The nanobody covers a patch of a DUF488 family protein from Phycisphaerae made of two elements: a loop running from Met8 to Pro13, and a helical stretch carrying Asp29, Leu30 and Trp33, with Lys35 just beyond it. Every structure here, and every conclusion about binding, comes from computational prediction rather than measurement.

The target sequence is MIKVKHLMDALEPDDGQRLWVEAVGLARDLREWCKVDHVLSHLGPSANLTDWFEKHPDGYDYFRTRYHEALAKSPYKVALQHLAKAAIDENFTLLHTGDDPSQNAASALHEFLSELRAWSPKQEG

The starting nanobody is QVQLVESGGGLVQPGGSLRLSCVASGFTVSDYNMNWFRQAPGKEREFVAGVRSRDGATYYADSVKGRFTVSRDDAKNTVYLQMNSLKPEDTGVYYCKRMSSSDGPPLWGQGTQVTVSS

The two are predicted to dock like this:
């Protein structure tokens, strides 16, 4: 199962692996304080797209579309497929620091992974 | 009903000190991560300091390390922010936030104004 949480939200036993997925890095002491297992900033939206969205907070649909296009072309395609498959049997939590719990980079990545899982030719439905 | 009420803000000269209080009602403050955020006019809210649920481990933004101290008094169900060596760039509205957990949703206080001006 994949969850989306704010970085500073409480740790829960069922968080599983805690993954930072925004392009900006995390300071080591913040990563340790928040118990982040992996920093996956390479999966995050580009710096240009991130800056655009910060200046256009009502533009989530454009942000999501552009980000999903980038993910579809990503050299990390196999890693994304592995994560989607692993989430069948393991828990993962995608972490962000956005103000909107449903309109942020981690939520957009969660949507992409959910669609990737549903479209898999090896796993229908 | 649950709420957070901040107090202790005000006008202070550079180099001065203020102590902010965040009194929680309707829940036990030590069960949640409790954070302070601030917002200057025309800027986004930014993290200032936090205290972790139960063990009380603290974390600070780089801009306030060594000047600010966050603490929690469980008997009074209150979180404090001691602000020393205040600078004009510390000016803003300071908010206390209960971070989300499996026990409950996030909760913002109403904020308290801090103004550092000569």
């Amino acid at each position: 199962m994949i969850k989306v949480k704010h970085l500073m939200d409480a740790l829960e036993p069922d968080d599983g692996q805690r993954l930072w997925v925004e392009a900006v890095g995390l300071a080591r002491d913040l990563r340790e304080w928040c118990k982040v297992d992996h920093v996956l900033s390479h999966l995050g939206p580009s710096a240009n797209l991130t800056d655009w969205f910060e200046k256009h907070p009502d533009g989530y649909d454009y942000f999501r579309t552009r980000y999903h296009e980038a993910l579809a072309k990503s050299p990390y395609k196999v890693a994304l497929q592995h994560l989607a498959k692993a989430a069948i049997d393991e828990n993962f939590t995608l972490l962000h620091t956005g103000d909107d719990p449903s309109q942020n980079a981690a939520s957009a990545l969660h949507e992409f992974l959910s669609e990737l899982r549903a479209w898999s030719p090896k796993q229908e439905g | 009903q649950v709420q957070l009420v901040e107090s202790g803000g005000g006008l202070v000269q550079p180099g001065g000190s203020l102590r902010l209080s965040c009194v929680a009602s309707g829940f036990t403050v030590s069960d949640y991560n409790m954070n302070w955020f601030r917002q200057a006019p025309g800027k986004e809210r930014e993290f200032v300091a936090g205290v972790r649920s139960r063990d009380g481990a603290t974390y600070y933004a780089d801009s306030v390390k060594g000047r600010f101290t966050v603490s929690r008094d469980d008997a009074k169900n209150t979180v404090y922010l001691q602000m020393n060596s205040l600078k004009p760039e510390d000016t803003g509205v300071y908010y206390c936030k209960r971070m989300s957990s499996s026990d409950g949703p996030p909760l913002w206080g109403q904020g308290t104004q801090v103004t550092v001006s000569s």

Numbering is sequential along each chain, not by an antibody scheme. At the outset, the binder's CDR2 lies against the helix, while CDR1 and CDR3 meet the loop. Each round mutates the reference, meaning the best design so far, and is judged against it.

If Tyr59Arg, Met99Ile and Ser100Ile are introduced together, the predicted verdict is impaired binding. In the reference, the binder's Tyr59 rests on target Asp29, Leu30 and Trp33, its Met99 lies against target His6 and Met8, and its Ser100 hydrogen-bonds through the backbone to target Asp9 and Ala10. The variant cannot be placed reliably, and no single mutation can be blamed.

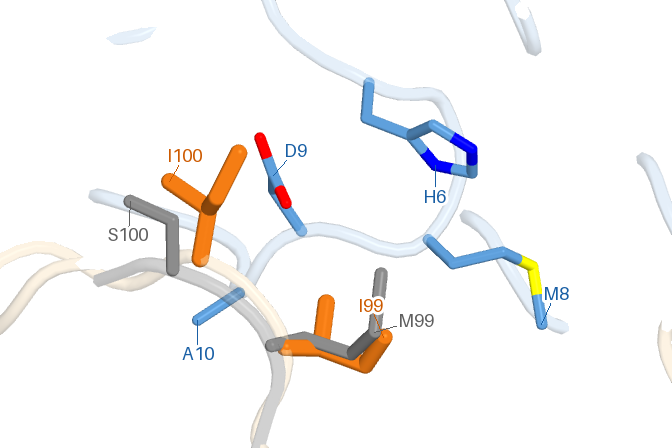
Ser100Ile and Met99Ile are overlaid on the earlier pose near target His6, Met8, Asp9 and Ala10, with old side chains gray, new ones orange and target residues blue. Only one of the repeated predictions is pictured each time, with dashes for its possible hydrogen bonds; the text follows the consensus of the predictions, so the two can differ.

Tyr59Trp yields a binder predicted to grip the target less firmly than the reference. The CDR2 tyrosine fits against target Asp29, Leu30 and Trp33, whereas tryptophan leaves no trustworthy pose. I infer that the larger rigid ring is hard to accommodate against this helix.

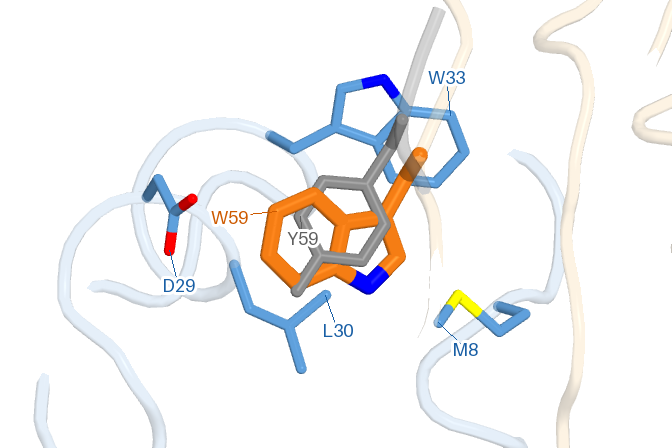
Tyr59Trp is shown with target Met8, Asp29, Leu30 and Trp33.

In the variant with Asn33Asp and Tyr59Phe, the modelled hold is weaker, and the pose is again uncertain. The binder's Asn33 in CDR1 hydrogen-bonds to the backbone of target Met8, and aspartate lacks its amide donor. Phenylalanine keeps the ring at 59 but drops the hydroxyl. Either change could matter, and the starting design remains the reference.

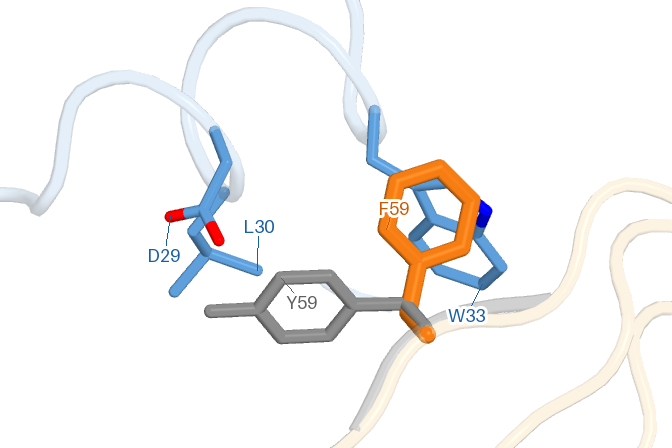
Tyr59Phe is overlaid on the earlier pose beside target Asp29, Leu30 and Trp33.

Introduced together, Arg52Gln, Tyr59Met and Ser100Gly are a large predicted improvement. Glutamine keeps the arginine's packing on target Trp33 and its hydrogen bond to that residue's backbone, without holding a positive charge near target Lys35. Methionine covers the same three helix residues as tyrosine, with a more flexible chain. Glycine gives up packing on target Asp9 but retains both backbone hydrogen bonds to the loop. Charge relief and an easier fit are plausible reasons, though the credit cannot be divided. All three mutations enter the reference.

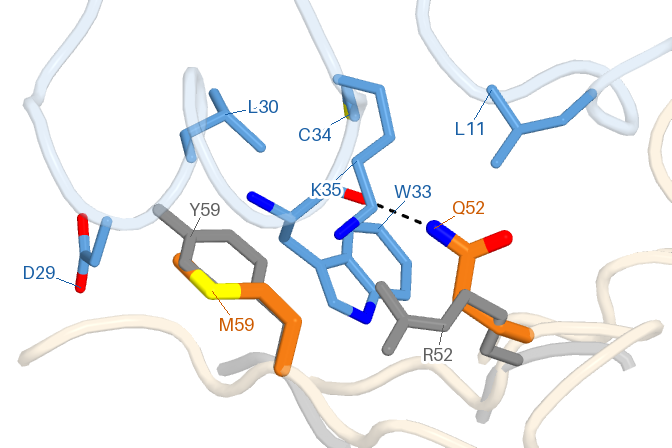
Tyr59Met and Arg52Gln are shown with target Leu11, Asp29, Leu30, Trp33 and Lys35.

The Thr58Tyr and Ser102Tyr substitutions reduce predicted affinity. Binder position 58 only grazes target Trp33 with either side chain. In CDR3, Tyr102 reaches target Lys3 and Asp14 with new hydrogen bonds, but loses the one that serine's side chain makes to target Glu12. The binder's Ala57 also loses its backbone bond to Trp33, and its framework Glu44 approaches the like-charged target Glu54. The added contacts apparently do not repay these costs.

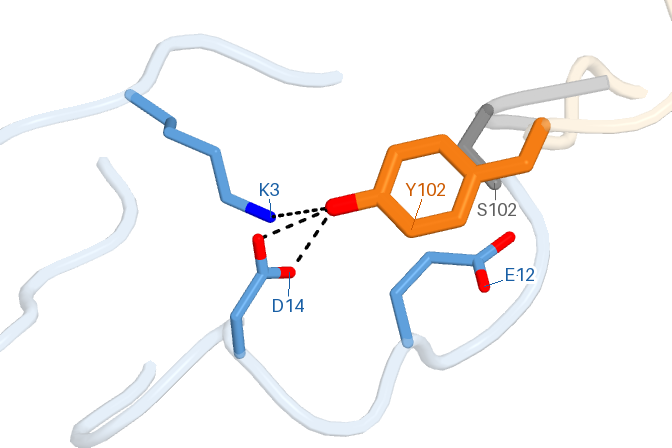
Ser102Tyr is shown with target Lys3, Glu12 and Asp14.

With Ala57Lys and Met59Tyr, the computed verdict is poorer binding. Lysine makes no lasting contact where alanine's backbone bonded to target Trp33. The restored tyrosine touches only Trp33, while methionine also reaches target Asp29 and Leu30, and the two glutamates again come close. A looser seat for CDR2 on the helix is the likely cause.

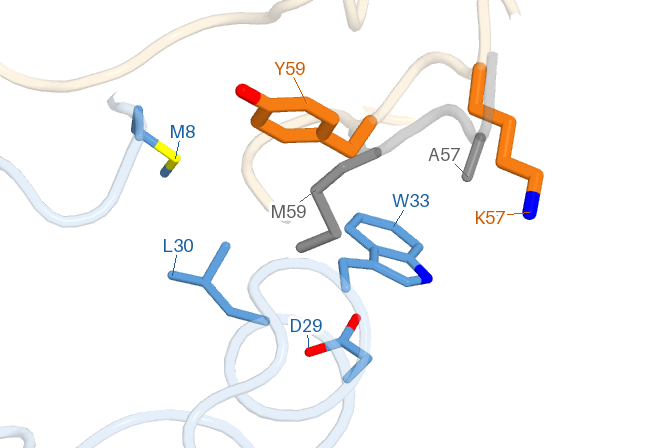
Met59Tyr and Ala57Lys are shown with target Met8, Asp29, Leu30 and Trp33.

Gly50Phe, Gly100Thr and Ser102Met yield a binder expected to grip far less firmly, with no dependable pose. Phenylalanine adds a ring where the binder's Gly50 just brushes target Trp33, threonine adds a branched side chain beside target Asp9 and Ala10, and methionine removes the hydroxyl that bonds to target Glu12. Crowding and lost hydrogen bonding are both possible.

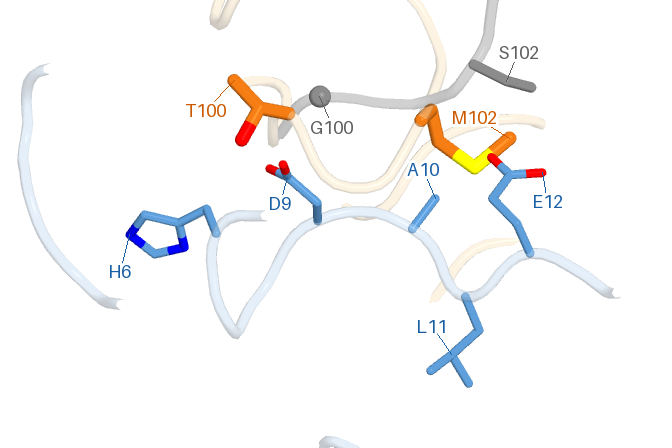
Gly100Thr and Ser102Met are overlaid on the earlier pose along target Asp9, Ala10, Leu11 and Glu12.

In the Ala57Gly variant, the predicted hold is weaker. The backbone hydrogen bond to target Trp33 gives way to a glancing contact. Glycine has the same backbone groups as alanine, so I suspect that its extra flexibility lets this part of CDR2 drift out of position.

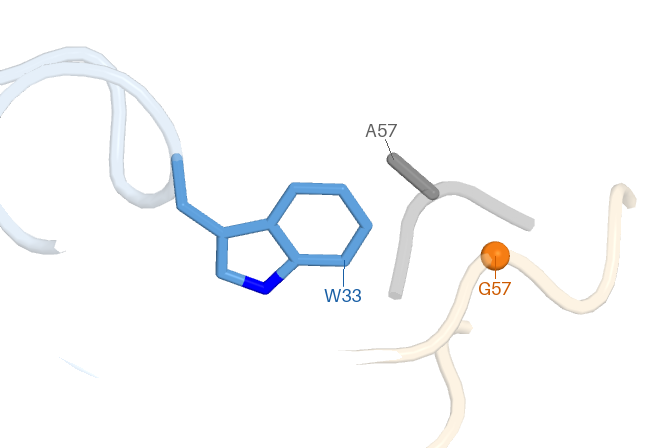
Ala57Gly is shown beside target Trp33.

Introduced as a set, Gln52Arg, Gly100Glu and Ser101Thr are a large predicted setback, and no convincing complex emerges. Arginine returns a positive charge to the position facing target Lys35, and glutamate brings a negative one to the position beside target Asp9. The binder's Ser101 only skims target Ala10 and Glu12. Repulsion is a reasonable guess, but the mutations are not separated.

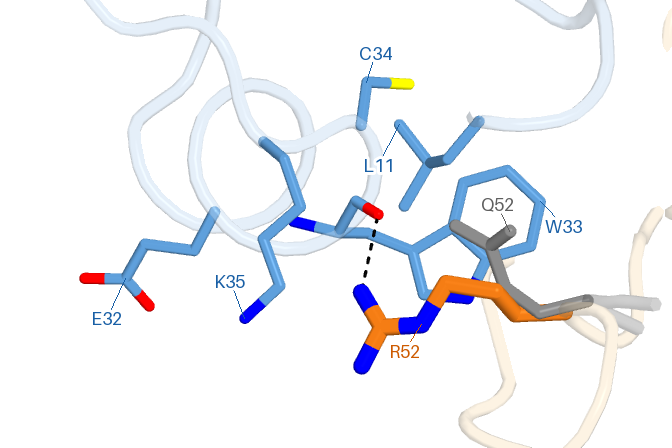
Gln52Arg is shown with target Leu11, Glu32, Trp33, Cys34 and Lys35.

The Asn35Asp and Ser101Asp substitutions sharply reduce predicted affinity and leave the pose unresolved. Neither original residue makes much contact: the binder's Asn35 is at the edge of target Met8 and Trp33, and its Ser101 is near target Ala10 and Glu12. A carboxylate could be costly in either place, next to nonpolar side chains or next to another acid.

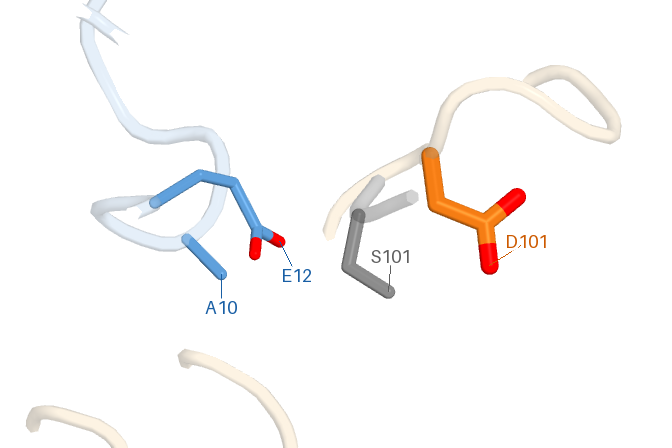
Ser101Asp is overlaid on the earlier pose near target Ala10 and Glu12.

If Ser102Leu is introduced alone, binding is predicted to be severely impaired. Leucine keeps the backbone hydrogen bond to target Glu12 and lies against that residue, but cannot replace the bond from serine's hydroxyl. The binder's Ala57 loses its bond to target Trp33 as well. This suggests that Glu12 needs a polar partner, for which nonpolar packing is a poor substitute.

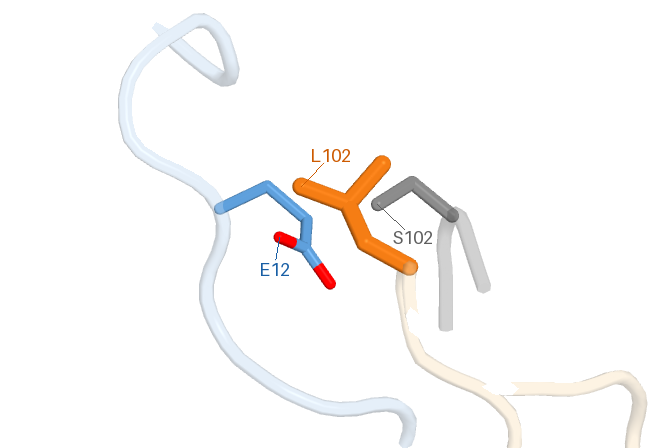
Ser102Leu is shown beside target Glu12.

Ala57Ile with Ser102Arg yields a binder predicted to grip about as firmly as the reference. Isoleucine preserves the backbone bond to target Trp33. Arginine trades serine's side-chain hydrogen bond for salt bridges to target Glu12 and Asp14, but also approaches the positive target Lys3. These effects may cancel, and neither mutation is kept.

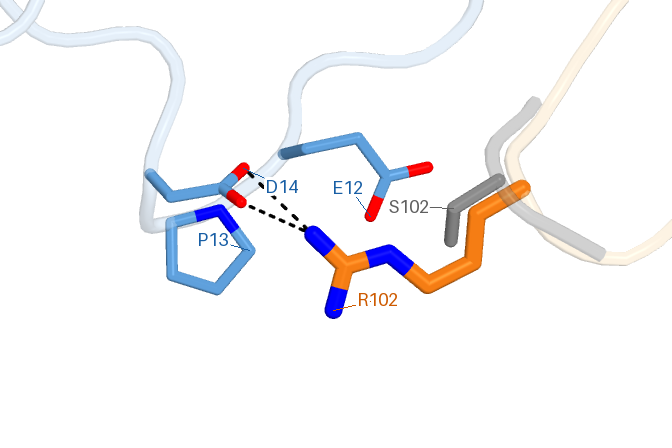
Ser102Arg is shown with target Glu12, Pro13 and Asp14.

In the variant with Asn35Val and Ala57Ser, the modelled hold is stronger. Valine packs against target Met8, which asparagine scarcely reached, and serine now hydrogen-bonds to target Trp33 through its side chain. Either could supply the gain, which comes even though the binder's Met59 leaves target Leu30 and its Glu44 nears target Glu54. That approach of like charges is evidently tolerable. Both mutations are carried forward.

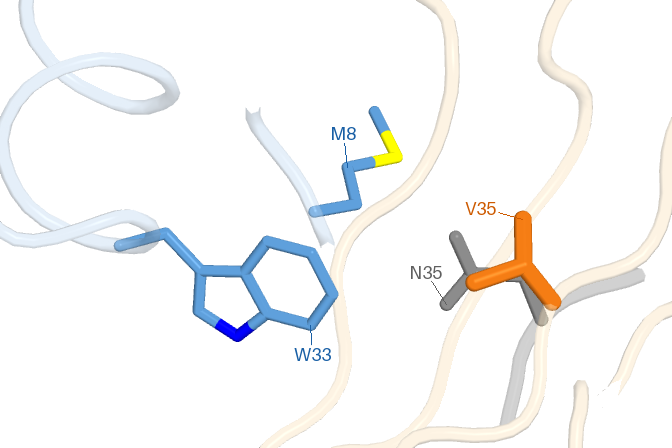
Asn35Val is shown with target Met8 and Trp33.

Introduced together, Val35Ile, Gly100His and Ser102Leu are a large setback for predicted binding. Isoleucine reaches target Trp33 as well as Met8, and histidine adds packing on target Asp9 with the backbone bonds intact, but the pose shifts. Leucine again forfeits the side-chain bond to target Glu12. Because it was so costly alone, it may account for much of this loss.

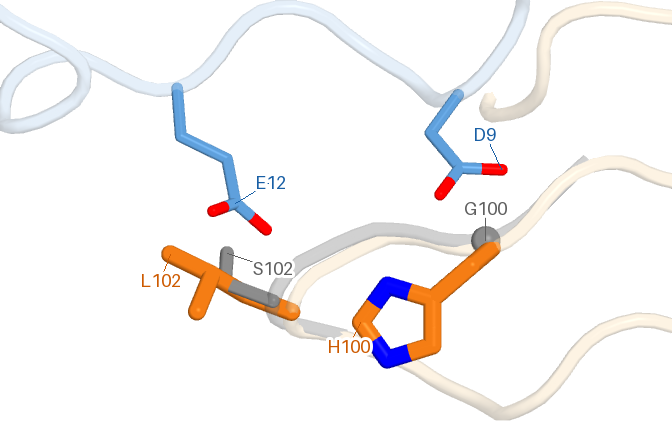
Gly100His and Ser102Leu are shown with target Asp9 and Glu12.

The Asn33Leu substitution enhances predicted affinity. The binder gives up a hydrogen bond to the backbone of target Met8 and instead packs leucine against both Met8 and Trp33. The pose shifts, bringing binder Phe47 onto target Trp33, Gln52 onto target Leu11, and Ser53 into a hydrogen bond with the Leu11 backbone. The binder's Val35 leaves Met8, and its Glu44 moves away from target Glu54. I read this as a nonpolar side chain suiting the space between two hydrophobic residues better than an amide does. This variant becomes the reference.

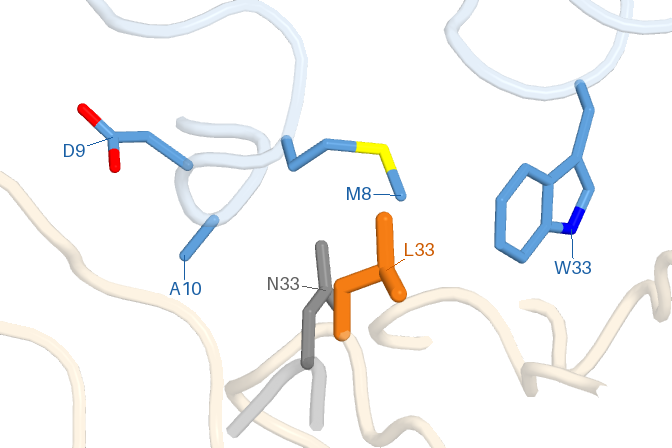
Asn33Leu is shown with target Met8, Asp9, Ala10 and Trp33.

If Gly100Asn is introduced, the predicted verdict is impairment. The backbone-to-backbone hydrogen bond with target Ala10 survives, and asparagine adds packing on target Asp9, so the contacts alone do not explain the loss. Glycine may allow a CDR3 conformation that a side chain makes less comfortable.

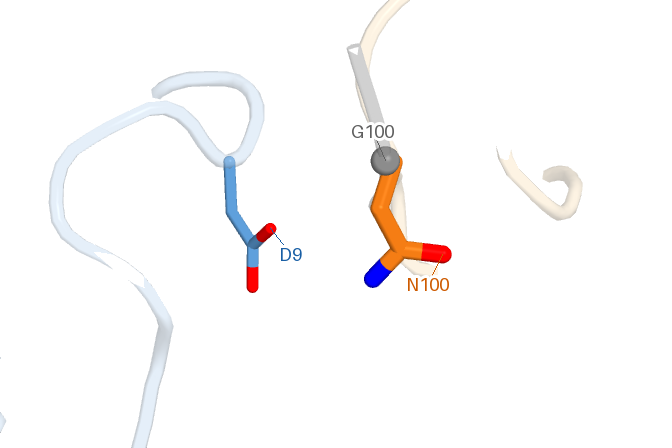
Gly100Asn is shown beside target Asp9.

Tyr32Asn and Gly100Glu yield a binder expected to grip far less firmly. Position 32 in CDR1 hardly meets target Ala10 before or after. Glutamate keeps the backbone bond to Ala10 but presses a negative charge against target Asp9. Although the binder's Ser102 gains a backbone bond to target Glu12, its Ser53 and Arg54 both lose their bonds to the backbone of target Leu11. Repulsion probably contributes, though the tyrosine may also help shape CDR1.

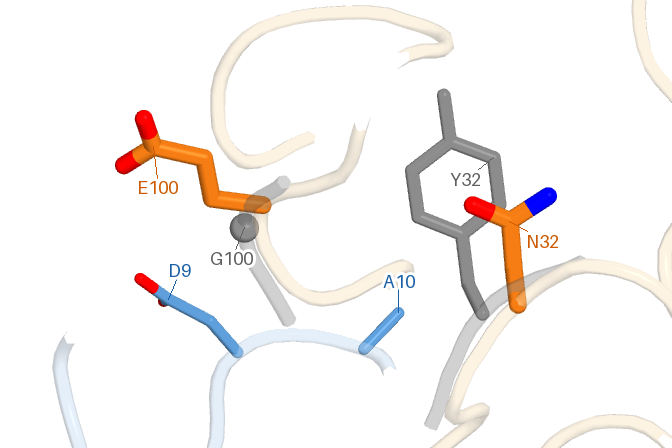
Gly100Glu and Tyr32Asn are shown with target Asp9 and Ala10.

The best design overall carries Asn33Leu, Asn35Val, Arg52Gln, Ala57Ser, Tyr59Met and Ser100Gly. It is predicted to bind far better than the start, with a confidently modelled interface.

Its sequence is QVQLVESGGGLVQPGGSLRLSCVASGFTVSDYLMVWFRQAPGKEREFVAGVQSRDGSTMYADSVKGRFTVSRDDAKNTVYLQMNSLKPEDTGVYYCKRMGSSDGPPLWGQGTQVTVSS

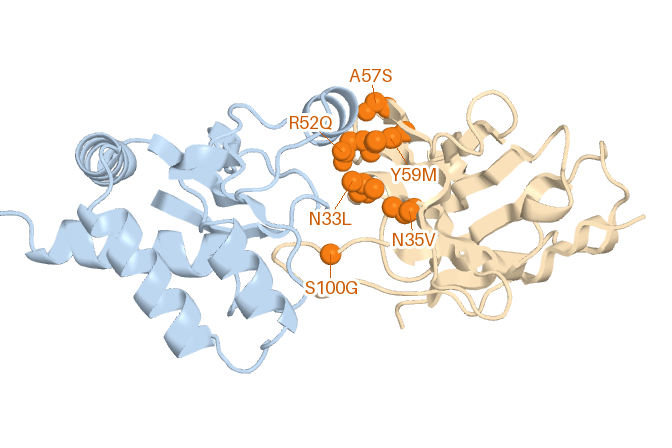
The whole final complex is shown with the target pale blue, the binder pale orange and the side chains that differ from the start as orange spheres.

The predictions favor a binder that surrounds the target's Met8 and Trp33 with nonpolar side chains. Leucine at binder position 33 touches both, Met99 covers Met8, Phe47 meets Trp33, and a flexible Met59 spans Trp33 and Leu30. Valine at 35 and serine at 57 are favored as a pair, with the backbone at 57 bonding to Trp33. A neutral glutamine at 52 bonds to the Trp33 backbone, while binder Asp55 forms a salt bridge with target Lys35.

Along the target's loop, the predictions favor hydrogen bonds: binder Ser53 and Arg54 to the Leu11 backbone, Gly100 to the Ala10 backbone, and a polar side chain at 102, such as serine, to Glu12. Single mutations argue against tryptophan at 59, glycine at 57, asparagine at 100 and leucine at 102. Combined mutations suggest, less firmly, avoiding any other bulk at 100, acids in CDR3 near the target's Asp9 and Glu12, and a positive charge facing its Lys35.